An acidic protein surface is hard to bind because its carboxylates are already well served by water, and a partner must repay the cost of displacing that water. The site here, on an archaeal phosphoribosyl-ATP pyrophosphatase, posed that problem: a largely helical face of glutamates and aspartates, interrupted by leucines, threonines and lysines. Every structure and binding verdict below came from computation rather than measurement.

The target sequence: MSGDGHDGDEVLDELFEVIESRKEELPDGSYTASLFTHEKGENAVLEKLGEETTELLLAAKDDDDEELAHEAADIVYHLLVLLSMKDMELADLRAELRKRR

The starting binder, an 81-residue miniprotein: SQSEIDAEKSKKLLKKIEEIIEEIADEISPEKFRKFMRAVRILRRLIKEDNPQERAFTYLLTRLVYANVVMARDEVRAANQ

A model of the two together, with the target as the first chain:
Amino acid sequence: MSGDGHDGDEVLDELFEVIESRKEELPDGSYTASLFTHEKGENAVLEKLGEETTELLLAAKDDDDEELAHEAADIVYHLLVLLSMKDMELADLRAELRKRR
Amino acid sequence: SQSEIDAEKSKKLLKKIEEIIEEIADEISPEKFRKFMRAVRILRRLIKEDNPQERAFTYLLTRLVYANVVMARDEVRAANQ
């Protein structure tokens, strides 16, 4: 099972590439594309982050590990969208994470 | 004490949350309604448990839920204008 769950870097790269693709192509029916064209602009993503963080805290207090993982993934996903909206690279996030080692 | 103040504020704010959810229940998606009711259930339990060491966190969490419910109400009101 090599590469499973232990390769968070690769998964993040793949996810970020998908997000960048949706930003450029804006395919119909794509939730990701809808964030980039949303009338609220960046606030659409910022509001989602606030909502998902609240759900994460609720899941933690409810000891709901499945919901916790779901909300954590949603937070990571929307963080990556925000980086893309800011024309930042995943390398920028990695640089900050390396400082915490 | 500040701890007792936080507990009382949580109780009052939960009532406001419940009132807003009732106000907009028929105008929000079933999925959003279920998420709000789950939040209310969890907050009711935390407030009833009334652990003095958790009072500040419970009040923080209650305020976060309140913000989300208010945002939903604002969206409903904007859609009705």

The binder met the target with its second helix, which carried positions 38 to 46, and its third, which carried positions 54 to 75. Each candidate added mutations to the current lead, initially the starting binder, and was compared with it.

The first candidate was R45K+L61Q. Binder R45 had formed a salt bridge with target D62 and a hydrogen bond to the backbone of target K61, while binder L61 had rested against target L57 and L58. Against the current lead, the variant lost heavily on predicted affinity. It had no dependable pose. Lysine keeps the charge but offers fewer hydrogen-bond donors, and glutamine puts an amide against leucines, so either could have hurt.

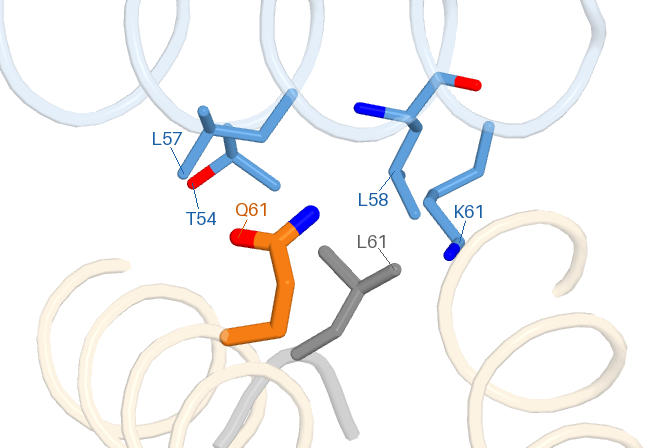
L61Q near target L57 and L58, with the old side chain gray, the new one orange and target residues blue. The close-ups each come from a single predicted structure, whose polar contacts are dashed; the text follows the consensus of the predictions, so the two can differ.

I42V+L61M changed binder I42, which had lain against target L58 and D62, along with the leucine facing target L57 and L58. Predicted affinity after these mutations was sharply reduced, and the binder could not be placed reliably. Both replacements were hydrophobic, which suggested that shape mattered here as well as greasiness.

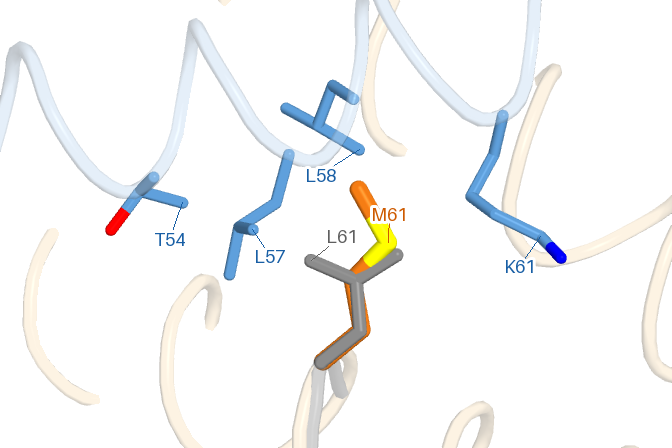
L61M, laid onto the earlier design's pose, near target L57 and L58.

L61V+E75D shortened that same leucine and binder E75, which had paired with target K40 while sitting near the like-charged target E47. In the prediction, the mutant looked like a step backward. Its placement was uncertain, and either shorter side chain may have fallen short of its partners.

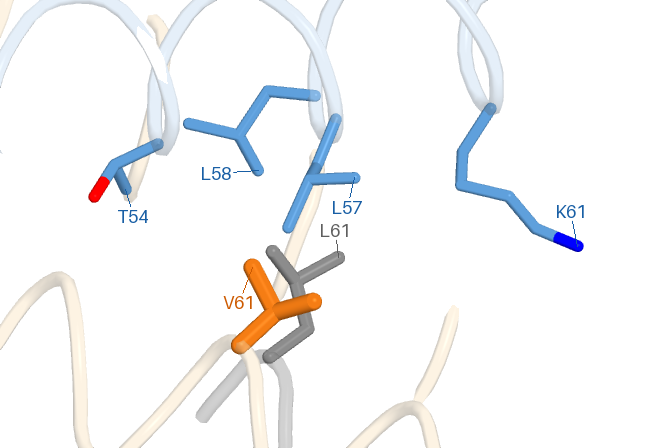
L61V beside target L57 and L58.

L64I+E75S altered binder L64, which had only grazed target T54 and L57, and removed the carboxylate that paired with target K40. This binder was a much weaker predicted hit than the current lead. No trustworthy pose emerged. Serine could not keep the salt bridge, and β-branched isoleucine suits a helix less well than leucine, so both were suspects.

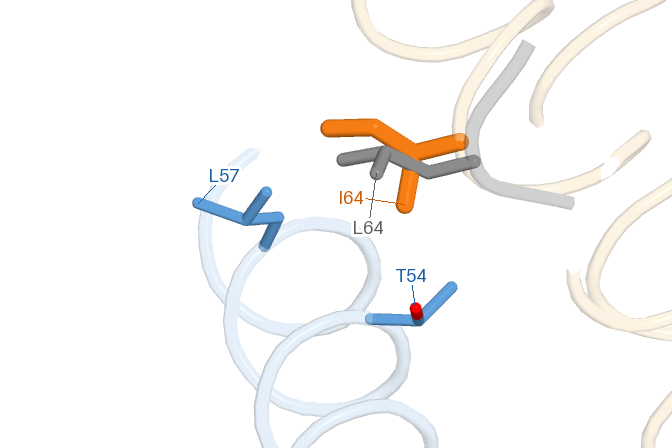
L64I beside target T54 and L57.

R38Q+R45P replaced binder R38, salt-bridged to target D62 and D64, and R45, which had held target D62 and the K61 backbone. These mutations presumably made the binder far inferior to the current lead in modelled binding. The pose was unresolved. Positive charge had been withdrawn from an acidic patch, and proline probably disrupted the second helix too.

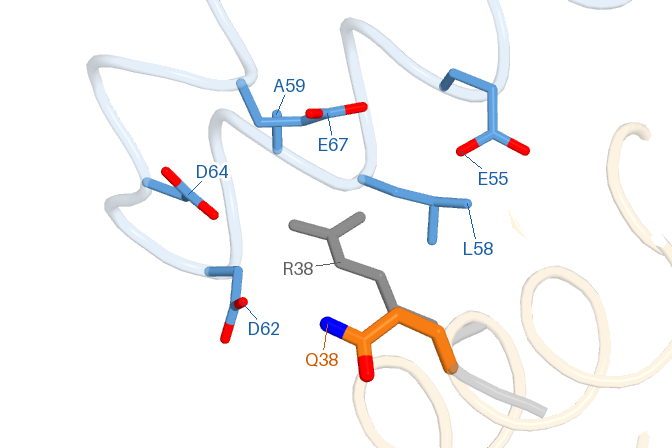
R38Q near target D62, D64 and E67.

L46V+F57L trimmed binder L46 and F57, both of which had leaned on target K61. Against the current lead, the variant lost on predicted affinity. No reliable geometry was available, but a lysine's methylene chain is a useful packing surface, and smaller neighbours may have covered it less well.

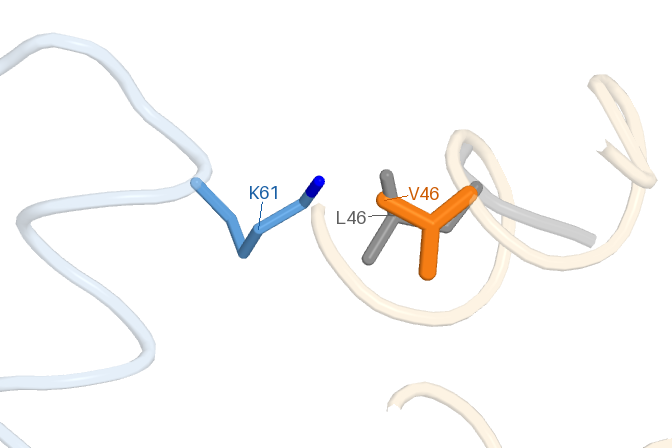
L46V next to target K61.

R38S+L64I changed the arginine bridging target D62 and D64 and the leucine brushing target T54 and L57. Computed affinity fell steeply, with no convincing arrangement of the complex. The lost salt bridges were a plausible cause, although L64I had now appeared in two poor candidates and could not be cleared.

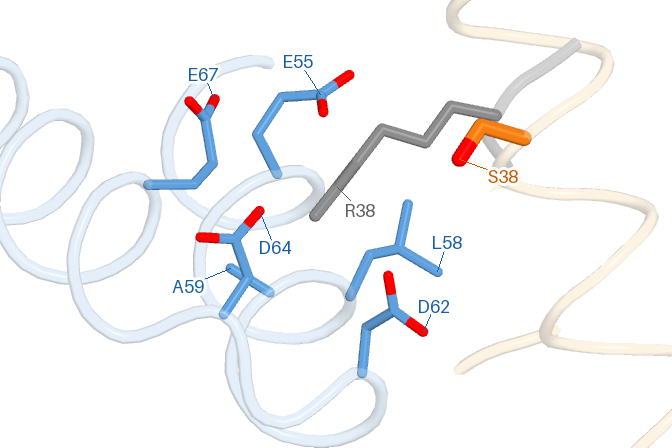
R38S near target D62, D64 and E67.

In R41N+N68H, binder R41 had formed a salt bridge with target D62, and binder N68 had touched target E51 and hydrogen-bonded to T54. The modelled mutant looked like a step backward. N41 made no lasting contact, whereas H68 kept the bond to target T54, added one to the G50 backbone, and nestled against G50, E51 and T54. The missing salt bridge may have outweighed those additions.

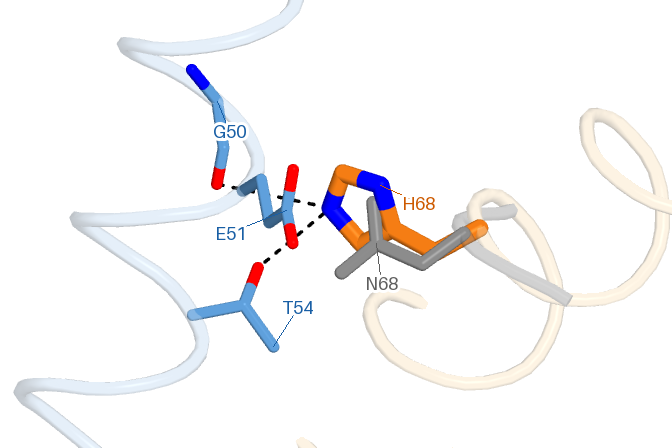
N68H among target G50, E51 and T54.

I42Y+R45S replaced the isoleucine lying on target L58 and D62 and the arginine holding target D62 and the K61 backbone. The result was a far weaker predicted hit than the current lead, without a credible pose. Tyrosine may have crowded the interface, and serine had neither arginine's reach nor its charge.

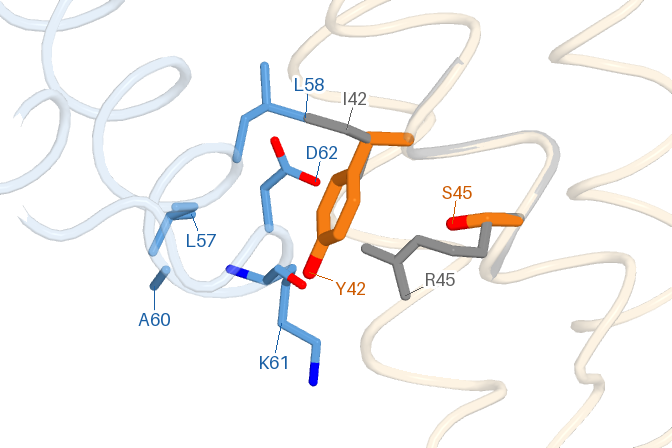
I42Y+R45S, laid onto the earlier design's pose, near target L58, K61 and D62.

R45E+E54R reversed the charges of binder R45, paired with target D62, and binder E54, paired with target K61. In terms of predicted binding, this made the binder far inferior to the current lead. The pose was uncertain, but in the original arrangement each new side chain would have faced its own charge. Preserving net charge was apparently no substitute for local pairing.

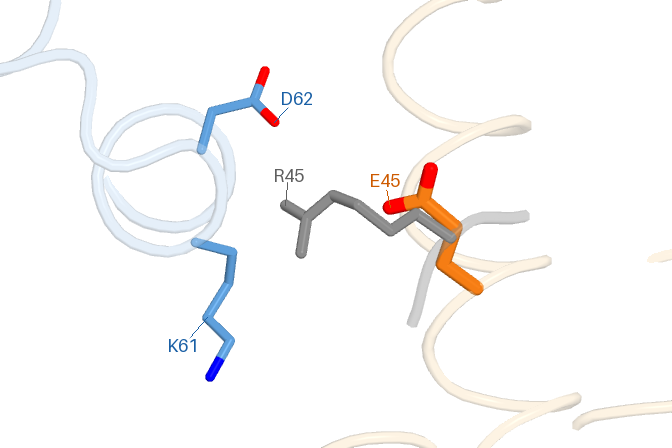
R45E facing target K61 and D62.

E22P+N68L changed binder E22, in the first helix and without a regular target partner, and the asparagine that touched target E51 and bonded to T54. Against the current lead, the variant roughly tied on predicted affinity. P22 stayed out of contact, L68 lay against target E51 and T54, and binder V65 lost touch with target L58. The hydrogen bond seemed dispensable, perhaps because packing replaced it. The starting binder remained the lead.

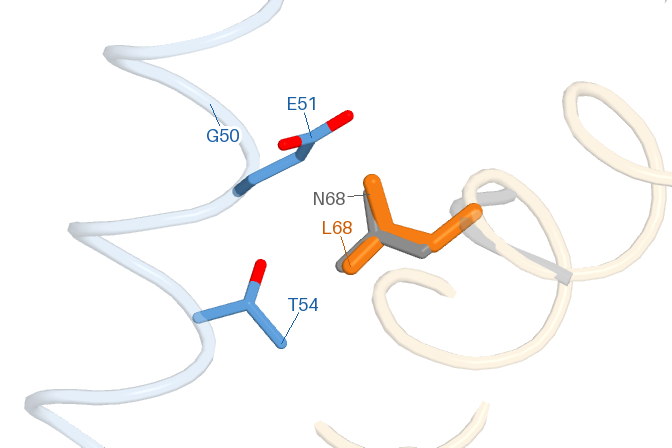
N68L beside target G50, E51 and T54.

A39L+V65W enlarged binder A39 and V65, both of which had sat against target L58. Expected affinity was greatly reduced, and the complex had no well-defined pose. The likely reason was crowding, since added bulk around a protruding leucine can hold the surrounding helices away from the target.

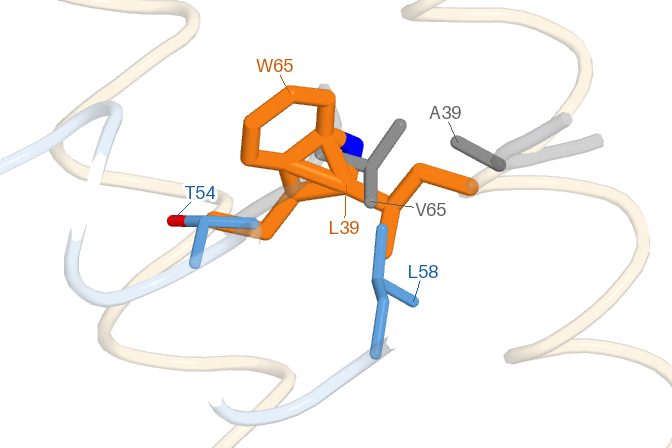
V65W and A39L around target T54 and L58.

F57V+L64H replaced the phenylalanine on target K61 and the leucine skimming target T54 and L57. By prediction, the mutant looked like a step backward. V57 scarcely reached target K61, while H64 made fuller contact with target T54 and L57. Binder R38 gained a salt bridge to target E55, and binder R41 lost its own to D62. As with L46V+F57L, poorer coverage of the lysine was one possible cause.

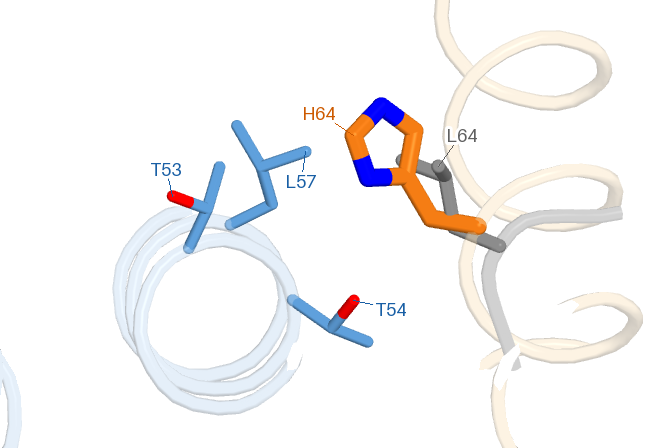
L64H near target T53, T54 and L57.

L64M+R73L changed that same lightly touching leucine and binder R73, a third-helix residue with no persistent target contact. This binder was a stronger predicted hit and became the current lead. M64 settled against target T54 and L57, and L73 remained out of contact. Binder N68 lost its bond to target T54, and binder E75 no longer sat close to target E47. Flexible methionine may have fitted better, but the eased repulsion or an indirect effect of R73L could also have contributed.

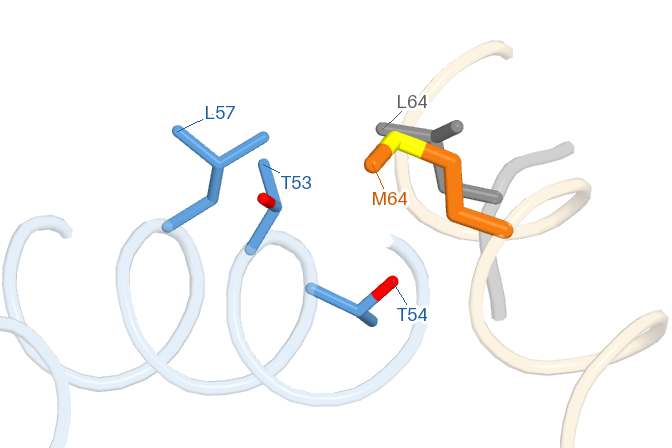
L64M near target T53, T54 and L57.

M64L+N68Q restored leucine where methionine had met target T54 and L57, and lengthened binder N68, which now touched only target E51. In modelled binding, the variant was about on par with the current lead, which stayed in place. L64 contacted only target T54, while Q68 reached both E51 and T54. Either the changes offset each other or methionine had mattered less than its contacts suggested.

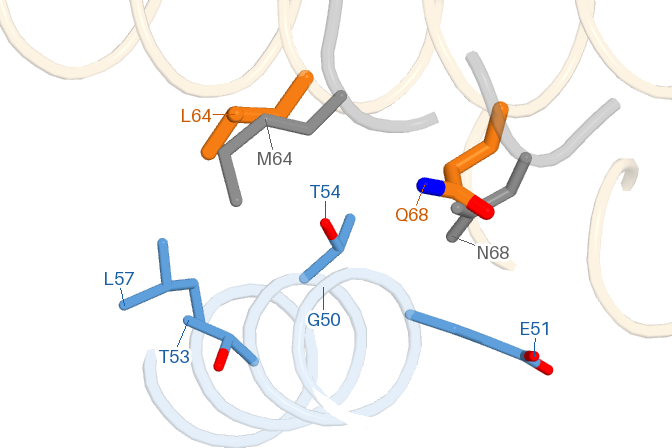
M64L+N68Q near target E51, T54 and L57.

R38M+I42E replaced the arginine paired with target D62 and D64 and the isoleucine on target L58 and D62. Against the current lead, the variant lost by a wide margin on predicted affinity. It could not be positioned with confidence. Removing a cation while adding a carboxylate beside an aspartate and a leucine probably spoiled both charge matching and packing.

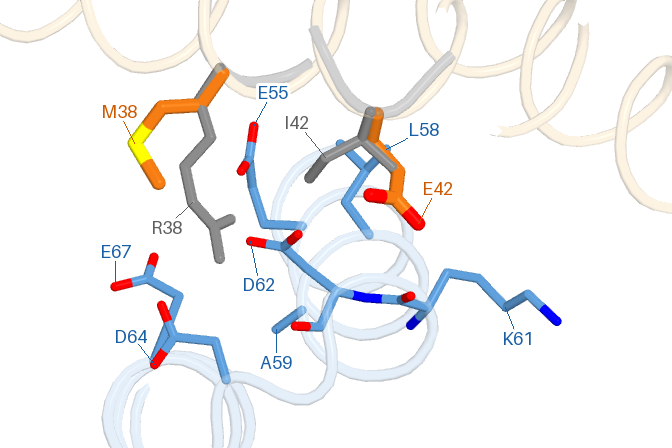
R38M+I42E, laid onto the earlier design's pose, near target L58, D62 and D64.

K9Q+E75R changed binder K9, in the first helix with no stable target contact, and the glutamate paired with target K40. Predicted affinity improved, and this candidate became the current lead. Q9 made no steady contact either, but R75 formed salt bridges with target E47 and E51 despite lying near the positive K40. A cation seemed to suit this mostly acidic corner, although E75R was never tested alone.

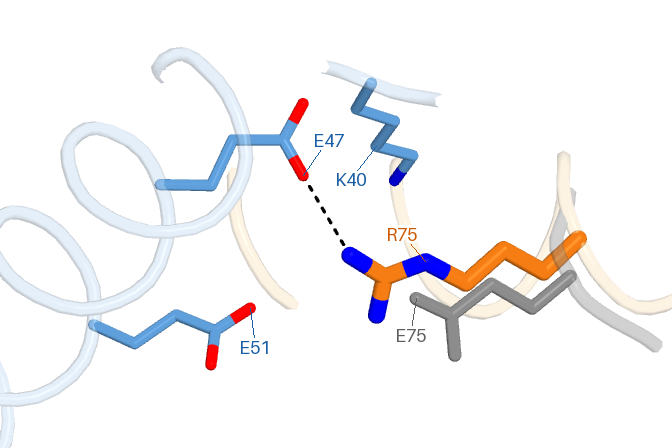
E75R among target K40, E47 and E51.

I42L+L46F altered the isoleucine against target L58 and D62 and the leucine against target K61. In the prediction, the mutant looked like a wash, and it was not kept. Both new residues retained their predecessors' partners, though binder A39 and V65 slipped off target L58 and binder R45 lost its backbone hydrogen bond. Leucine, matching isoleucine in size and hydrophobicity, may have been tolerable for that reason.

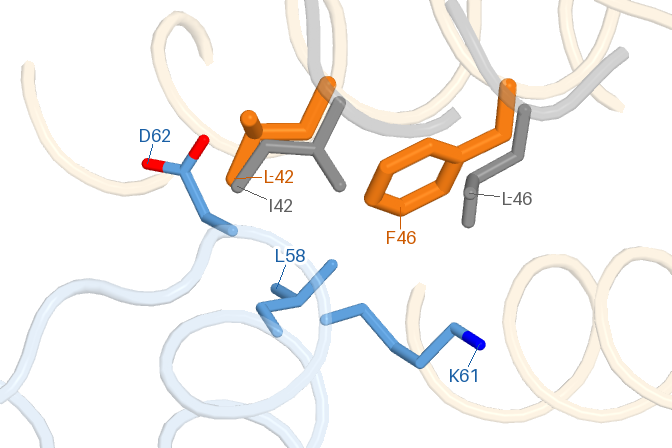
I42L+L46F near target L58, K61 and D62.

D50N+M71K changed binder D50, a loop residue with no consistent target contact, and binder M71, which had rested on target E47. This binder was a stronger predicted hit than the current lead and replaced it. N50 stayed out of contact, while K71 formed salt bridges with target E47 and E51, close to the like-charged K40. Binder R75 gave up those bridges, and binder N68 left target E51. Lysine may have served the glutamates from a better position, and removing an aspartate may have helped against an acidic target, but the exchange of contacts alone did not explain the gain.

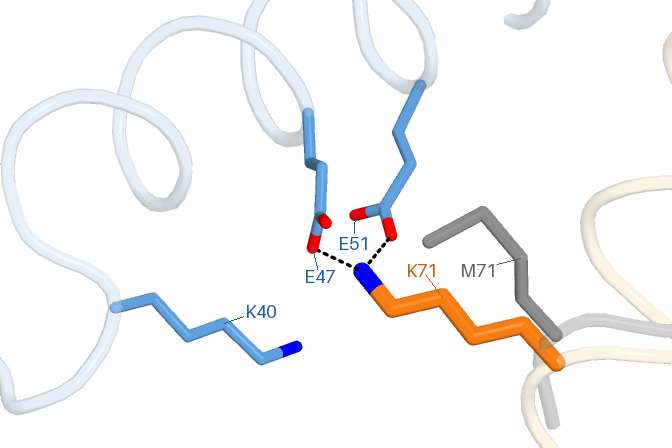
M71K among target K40, E47 and E51.

That candidate was the best overall. It carried K9Q+D50N+L64M+M71K+R73L+E75R, had a confidently modelled interface, and was predicted to bind far better than the starting design.

Its sequence: SQSEIDAEQSKKLLKKIEEIIEEIADEISPEKFRKFMRAVRILRRLIKENNPQERAFTYLLTRMVYANVVKALDRVRAANQ

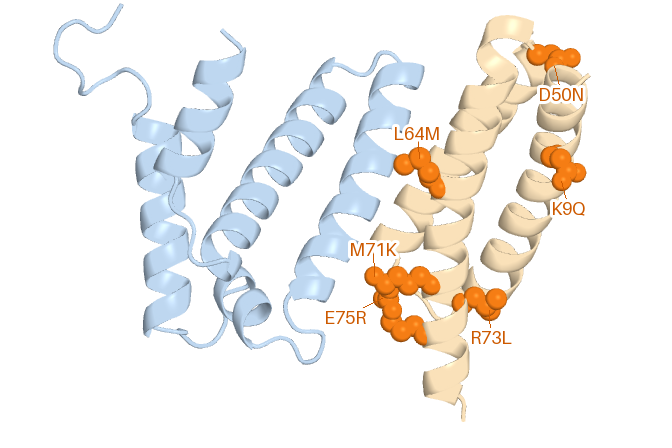
The final complex, with the target pale blue, the binder pale orange and side chains that differ from the start as orange spheres.

Because mutations came in pairs, the lessons for single positions remained inferences. The predictions favored a hydrophobic centre with matched charges on either side. Around target L57 and L58, that meant small A39 and V65, isoleucine or leucine at binder position 42, and leucine at 61. Methionine at binder position 64 covered target T54 and L57, though it was never shown to be essential, and position 68 appeared permissive.

At one end, the predictions favored binder R38, R41 and R45 facing target D62, with R38 also reaching D64. Target K61 was best served by binder E54 for its charge and by large hydrophobes at 46 and 57 for its chain. At the other end, target E47 and E51 were best met by a cation, finally binder K71, even with target K40 nearby. Candidates fared worse in the predictions when they removed the second helix's arginines, set like charges against target K61 and D62, shrank the cover over K61, or put polar or oversized side chains against target L58.